Student: The target is an aminopeptidase from Gammaproteobacteria, or possibly one domain of it. The site is a mostly helical surface that mixes acidic and nonpolar side chains, and the binder is a nanobody.

Target sequence: MRKDKQKVIGEPMSDEQVAAFLNARPYADESVEQHILTRAYRGLRIEDFERFLVMFKAEGYDLNATDREGKTFLDTVRQHSRGEEYVAALEAAGAR

Starting nanobody: EVQLVESGGGLVQAGGSLRLSCAASGRTSLILYMGWFRQAPGKERTFVARIGPYSGKTYYADSVKGRFTISRDNAKNTVYLQMNSLKPEDTAIYYCAAGVLVSGLTLETYWGQGTQVTVSS

Here is the predicted structure of the unmutated complex.
């Protein structure tokens, strides 16, 4: 079953506000990478998400970290309708 | 803008230890890595260690693994390099480096002034 990507509407975030997403931490049973990527995907408009990905990679986080089922975050986003811009951003950043 | 100030260098006998510090100031929320490079006389600057200020992930050059430890104190915007089991080949100027987001998708590296570490036989 596919999930729709919710459109994120609002003012552009500052670089500091985008970087704050790097502090997100899972409560349980989730990789740090998957949690941070999920929060950013849900909470950032595409332009801010592109900036977030630069920050995420520079911190040394693994863009291709897998969830418990062996799926990358890109695998998950590809299943969403209206996620095409985010798929493109992830692929450009080196996601598989 | 980001400013970096190193301290802790000096002269030490082989087998000894030193701890370097690098304090960052300015627009530190956009620092996406901090680390140490070193430059021996007549050589190019080479990577030693780095840490992600948000992630805490650490990386080391093979030549220092097991002997050097990088750590952070985010409250002070400071990273430390604990250098143990020092060898004469560790003699170099040690530079603090920070990767800073300066325009959307661009990282620039900022450098400190360097601190001399000399390891005698």
């Amino acid at each position: 079953m596919r999930k729709d990507k919710q459109k994120v509407i609002g003012e552009p975030m500052s670089d500091e506000q985008v970087a704050a997403f790097l502090n997100a931490r899972p409560y349980a049973d989730e990789s740090v990478e998957q949690h941070i990527l999920t929060r950013a995907y849900r909470g950032l408009r595409i332009e801010d998400f592109e900036r977030f990905l630069v920050m995420f990679k520079a911190e040394g986080y693994d863009l291709n970290a897998t969830d418990r089922e062996g799926k990358t975050f890109l695998d998950t986003v590809r299943q969403h309708s209206r996620g095409e811009e985010y798929v493109a951003a992830l692929e450009a950043a080196g996601a598989r | 803008e980001v400013q970096l100030v190193e301290s802790g260098g000096g002269l030490v006998q082989a087998g000894g230890s030193l701890r370097l510090s690098c304090a960052a100031s300015g627009r530190t929320s956009l620092i996406l890595y901090m680390g140490w490079f070193r430059q021996a006389p007549g050589k190019e600057r080479t990577f030693v260690a780095r840490i992600g200020p948000y992630s805490g992930k650490t990386y080391y050059a093979d030549s220092v693994k097991g002997r050097f430890t990088i750590s952070r104190d985010n409250a002070k915007n400071t990273v430390y390099l604990q250098m143990n089991s020092l060898k004469p080949e560790d003699t170099a100027i040690y530079y603090c480096a920070a990767g800073v987001l300066v325009s959307g998708l661009t990282l620039e590296t900022y450098w400190g002034q360097g601190t001399q570490v000399t390891v005698s036989s």

Tutor: Every structure and outcome here comes from prediction, with no binding measured. Residues are numbered sequentially along each chain, not by an antibody scheme. Each trial is compared with the parent, meaning the best design so far.

Student: True or false: with G52D in CDR2, the nanobody is predicted to bind less well than the parent.

Tutor: True, so the change is dropped. The binder's G52 only grazes target E59, and with aspartate there is no reliable placement of the nanobody. A negative side chain may be both crowded here and repelled by the glutamate.

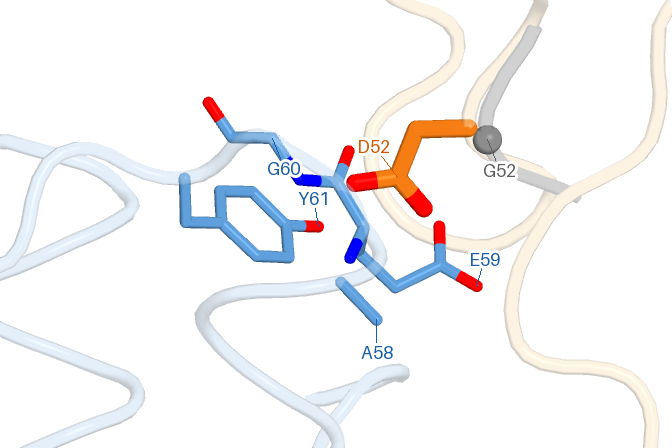
G52D overlaid on the parent's pose, with the old residue gray, the new one orange, and target A58, E59, G60 and Y61 blue. In every panel, a dashed line is a polar contact in that particular model; the description keeps to bonds found in a majority of the models.

Student: Does predicted binding get worse or better with Y54F?

Tutor: Worse, most likely. In CDR2, Y54 lies against target A19, L22, N23 and E59, while its backbone hydrogen-bonds to R25 and E59. Phenylalanine leaves the pose uncertain. Only a hydroxyl is removed, which suggests that a polar tip suits this position.

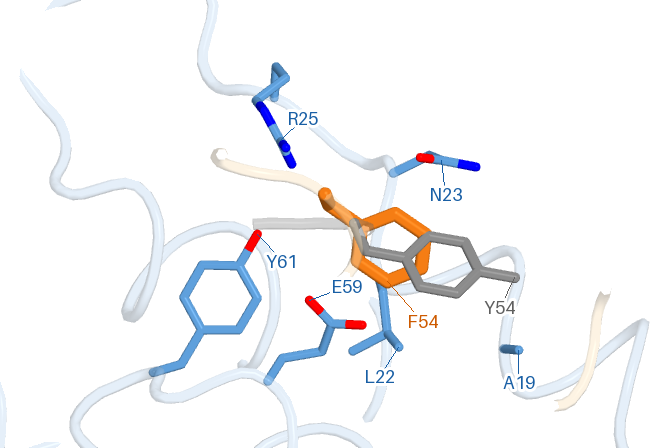
Y54F overlaid on the parent's pose, among target A19, L22, N23, R25 and E59.

Student: Would one expect K57I to bind less well than the parent?

Tutor: Yes, weaker binding is predicted. The binder's K57, also in CDR2, forms a salt bridge with target E33 and touches G60 and Y61. Isoleucine cannot pair with that charge, which may be why no dependable complex emerges.

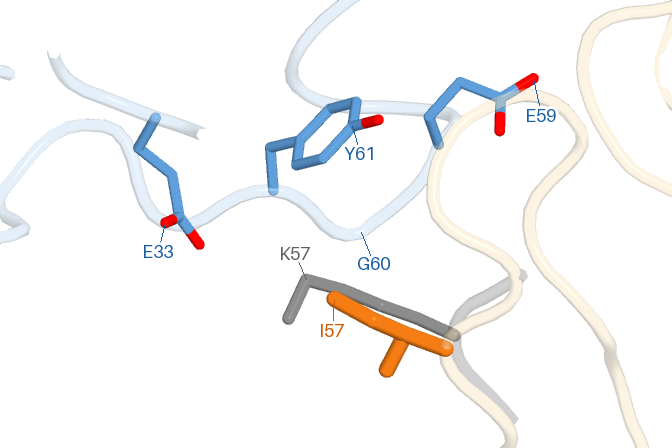
K57I overlaid on the parent's pose, near target E33, G60 and Y61.

Student: Should L30H go into the affinity-maturation round?

Tutor: No; it seems to undermine predicted binding. L30 in CDR1 rests against target D15 and E16, whereas the histidine variant has no clear pose. Perhaps leucine fits the carbon portions of those acidic residues better than a polar ring does.

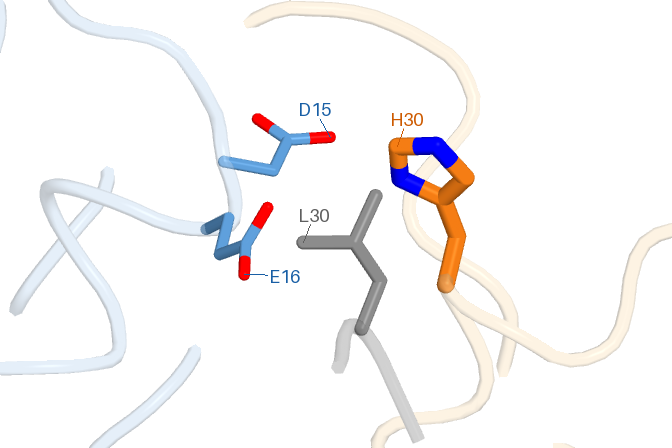
L30H beside target D15 and E16.

Student: How would you characterise the impact of L30D on the bound state?

Tutor: The modelled bound state is destabilised. Leucine's contact with target D15 and E16 gives way to an uncertain placement. Repulsion is a plausible cause, since the change puts an acid beside acids.

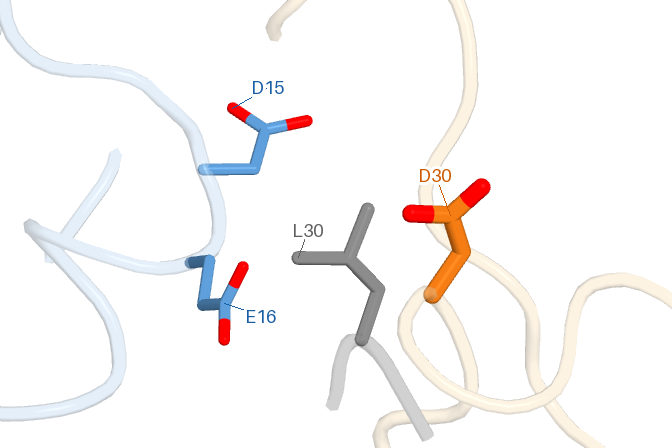
L30D beside target D15 and E16.

Student: After L101K, how well is the nanobody expected to bind?

Tutor: Probably less well than before. L101 in CDR3 touches target D15 and M55, and the lysine variant cannot be placed with confidence. Lysine could in principle pair with D15, but it may be a poor partner for nonpolar M55.

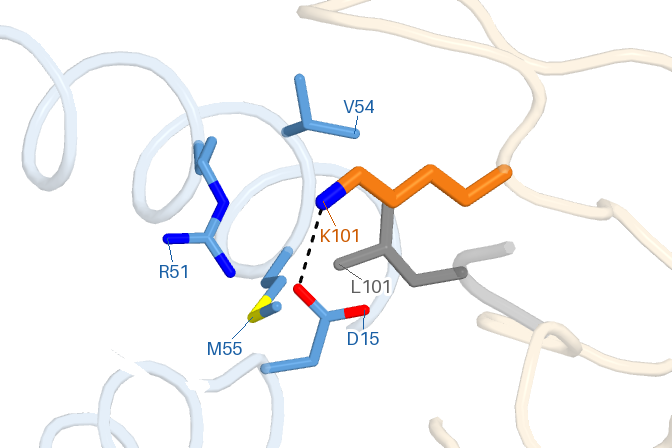
L101K with target D15, R51, V54 and M55.

Student: True or false: with S55D, predicted binding falls below the parent's.

Tutor: True, and the starting design remains the parent. S55 in CDR2 hydrogen-bonds with both the backbone and side chain of target E59 and leans on Y61. Aspartate yields no trustworthy pose, possibly because it brings negative charge right up to E59.

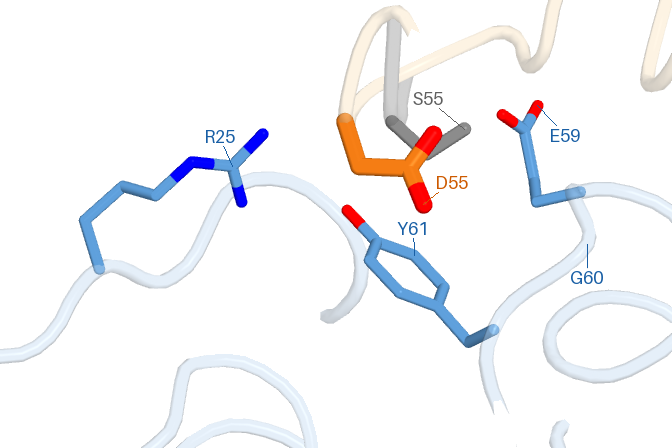
S55D overlaid on the parent's pose, near target R25, E59, G60 and Y61.

Student: Can you tell me whether predicted binding gets worse or better with P53L?

Tutor: Far better, most likely, and this becomes the parent. P53 in CDR2 hardly reaches target E59, but L53 makes a backbone hydrogen bond to it. The binder's Y33 also gains contact with target A58. Proline lacks a backbone NH, so the benefit may come from supplying that donor more than from leucine's side chain.

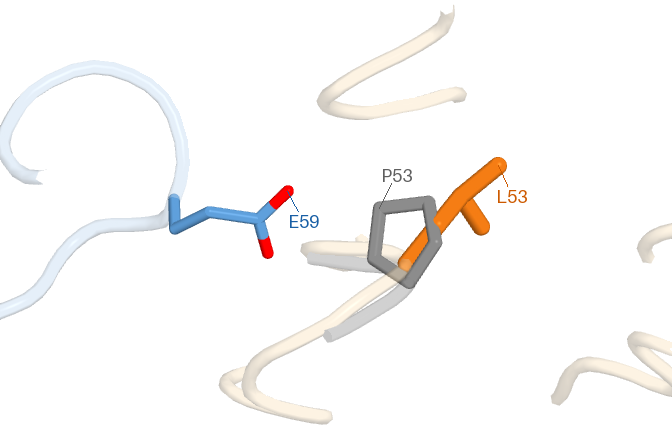
P53L beside target E59.

Student: Is the L32I variant expected to bind less well than this parent?

Tutor: Yes, much weaker binding is predicted. L32 in CDR1 sits against target M55 and A58, and isoleucine leaves the complex ill defined. Both side chains are nonpolar and equal in size, so shape is the likely issue: isoleucine branches closer to the backbone.

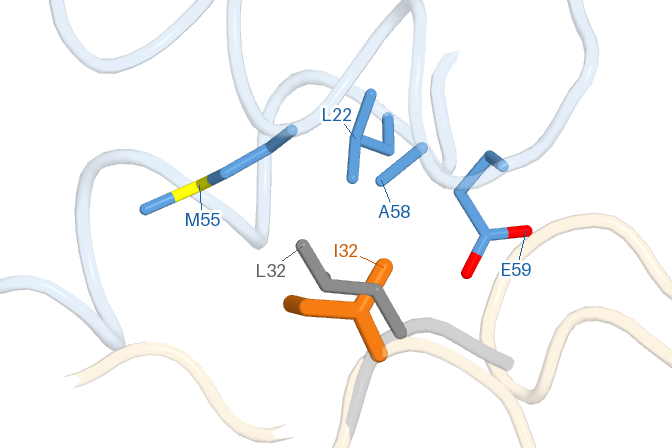
L32I with target L22, M55, A58 and E59.

Student: Does L30F belong in the affinity-maturation round?

Tutor: No; it seems to undermine predicted binding severely. Phenylalanine still touches target D15 and E16, and the binder's S29 gains contact with E16, but its R27 loses the salt bridge to that glutamate. The larger ring may rearrange CDR1 at the expense of this charge pair.

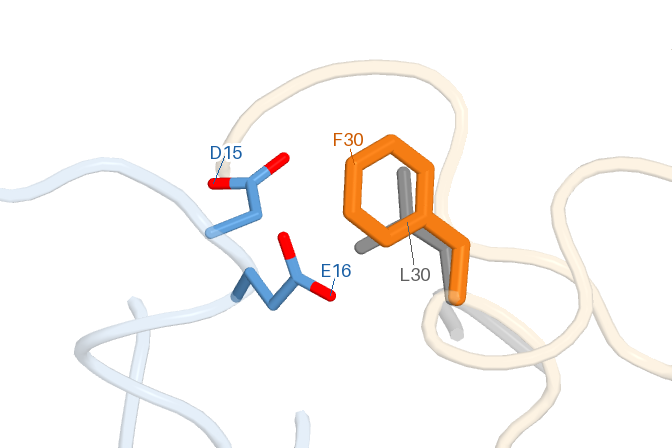
L30F beside target D15 and E16.

Student: What impact does Y54R have on the bound state?

Tutor: The modelled bound state is stabilised, and this variant becomes the parent. Arginine keeps the backbone hydrogen bonds to target R25 and E59, still lies against L22 and E59, and adds a salt bridge with E59. Contact with A19 and N23 is absent in this model. The binder's S55 also loses its bond to the E59 side chain, and its K57 leaves target Y61. The new charge pair plausibly outweighs those losses.

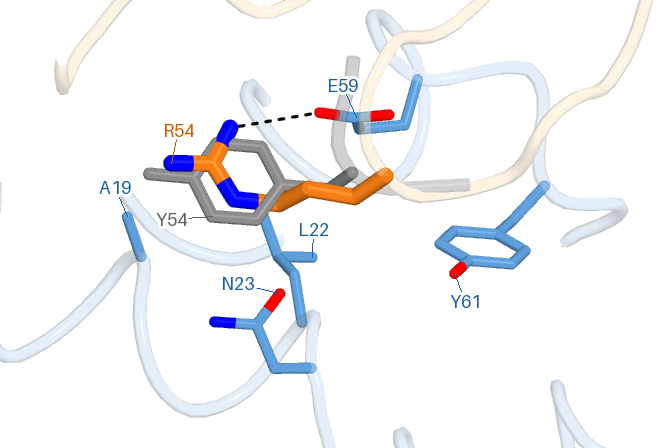
Y54R among target A19, L22, N23, E59 and Y61.

Student: After L101Y, how well is the nanobody predicted to bind?

Tutor: Probably better than before, so the change is carried forward. Tyrosine retains leucine's contacts with target D15 and M55 and extends to R51 and V54, while the binder's L32 picks up target E59. The broad ring appears to help by covering more of the helix.

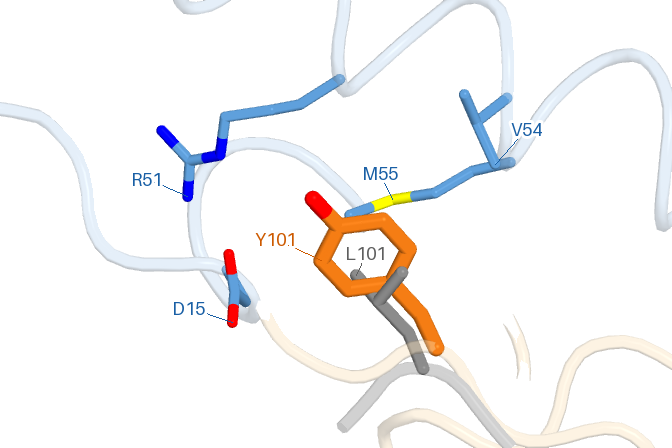
L101Y with target D15, R51, V54 and M55.

Student: True or false: G52D, made on this parent, lowers predicted binding.

Tutor: True, by a large margin. Glycine again just brushes target E59, and aspartate again gives no reliable pose. Even with the binder's R54 nearby, the position seems unable to accept the extra bulk, the charge, or both.

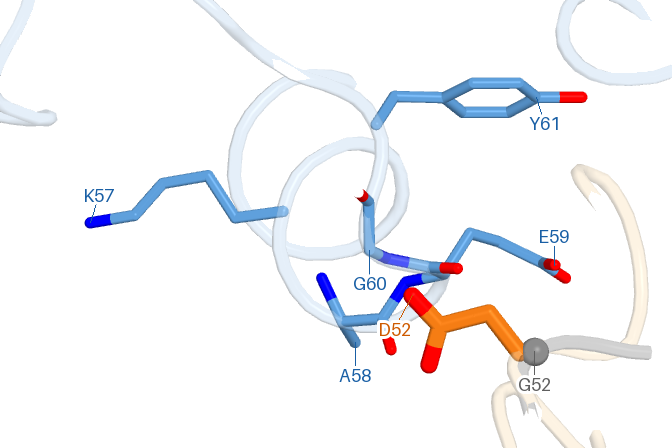
G52D overlaid on the parent's pose, near target K57, A58, E59, G60 and Y61.

Student: Is predicted binding worse or better with S55K?

Tutor: Worse, most likely. Lysine keeps serine's contacts with target E59 and Y61, apart from the hydrogen bond to E59's backbone, and gains a salt bridge with E33. However, the binder's K57 loses its own bridge to E33, and its Y59 loses a hydrogen bond to the backbone of target G60. The new lysine seems merely to take over a neighbour's partner while disturbing the loop.

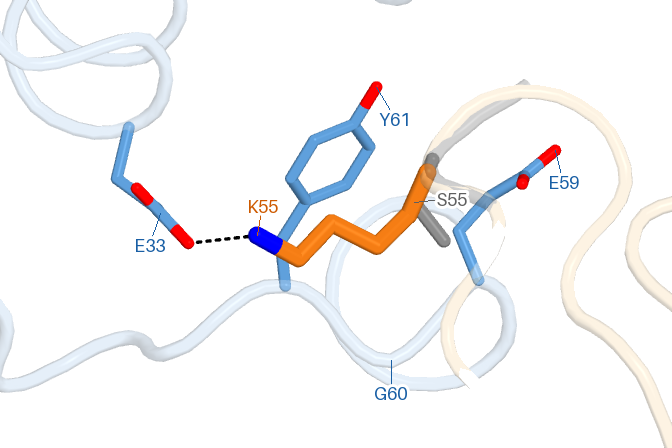
S55K with target E33, E59, G60 and Y61.

Student: Would one expect Y33F to bind less well than the parent?

Tutor: No, comparable binding is predicted, and the parent stays. Either ring at this CDR1 position rests on target A58, so the hydroxyl looks dispensable. The binder's S29 gains a hydrogen bond to target E16, without evident benefit.

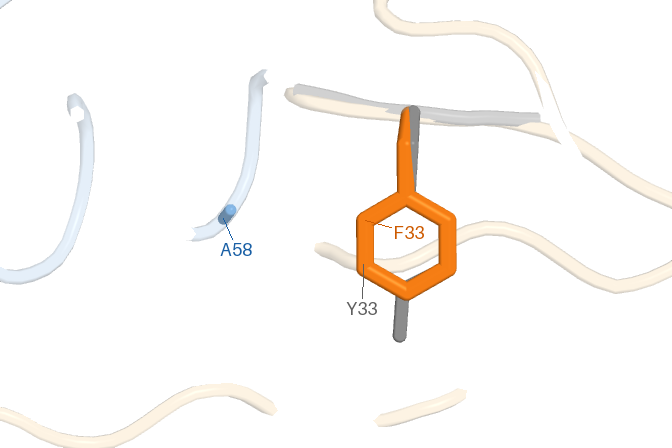
Y33F beside target A58.

Student: Should L53R go into the affinity-maturation round?

Tutor: It is optional; predicted binding seems unaffected, and the parent is kept. Arginine makes the same backbone hydrogen bond to target E59, and the bond from binder S29 to target E16 appears here too. That such different side chains fare alike supports the idea that the backbone matters most here.

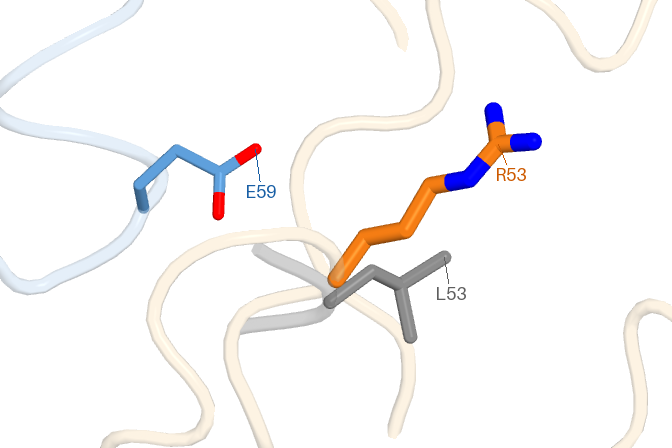
L53R beside target E59.

Student: Which design is best overall?

Tutor: The one carrying P53L, Y54R and L101Y. It is predicted to bind far better than the start, and its interface is modelled with confidence.

Final sequence: EVQLVESGGGLVQAGGSLRLSCAASGRTSLILYMGWFRQAPGKERTFVARIGLRSGKTYYADSVKGRFTISRDNAKNTVYLQMNSLKPEDTAIYYCAAGVYVSGLTLETYWGQGTQVTVSS

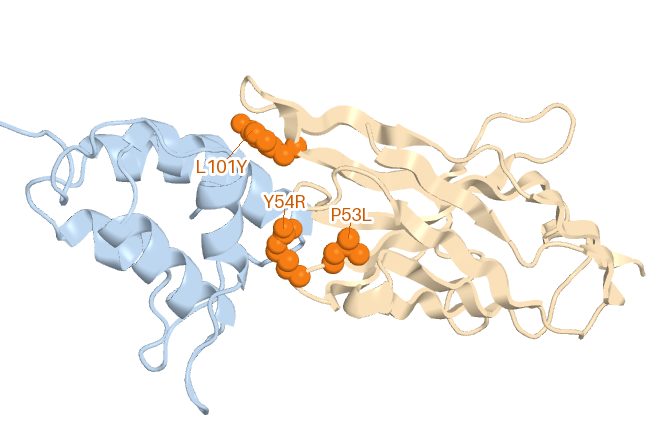
The whole final complex, with the target pale blue, the binder pale orange, and the P53L, Y54R and L101Y side chains as orange spheres.

Student: What does this target want from a binder?

Tutor: The predictions favor a CDR2 built around target E59, with backbone hydrogen bonds from binder positions 53, 54 and 55. Leucine or arginine serves at 53, where proline does much less well. Arginine at 54 adds a salt bridge, small G52 and S55 suit their places, and K57 pairs with target E33.

Along the target helix bearing V54, M55 and A58, they favor well-fitting nonpolar or aromatic side chains: leucine at binder position 32, tyrosine or phenylalanine at 33, and tyrosine at 101. The binder's L105 and L107 also lie there, though no trial varies them. Beside target D15 and E16, they favor the binder's L30 with the R27 salt bridge intact.

They disfavor aspartate at binder positions 30, 52 and 55, histidine or phenylalanine at 30, isoleucine at 32 or 57, and phenylalanine at 54. Positive charge is no general remedy for this acidic site, since lysine at 55 or 101 lowers predicted binding. It appears to help where it adds a salt bridge and leaves the existing ones in place.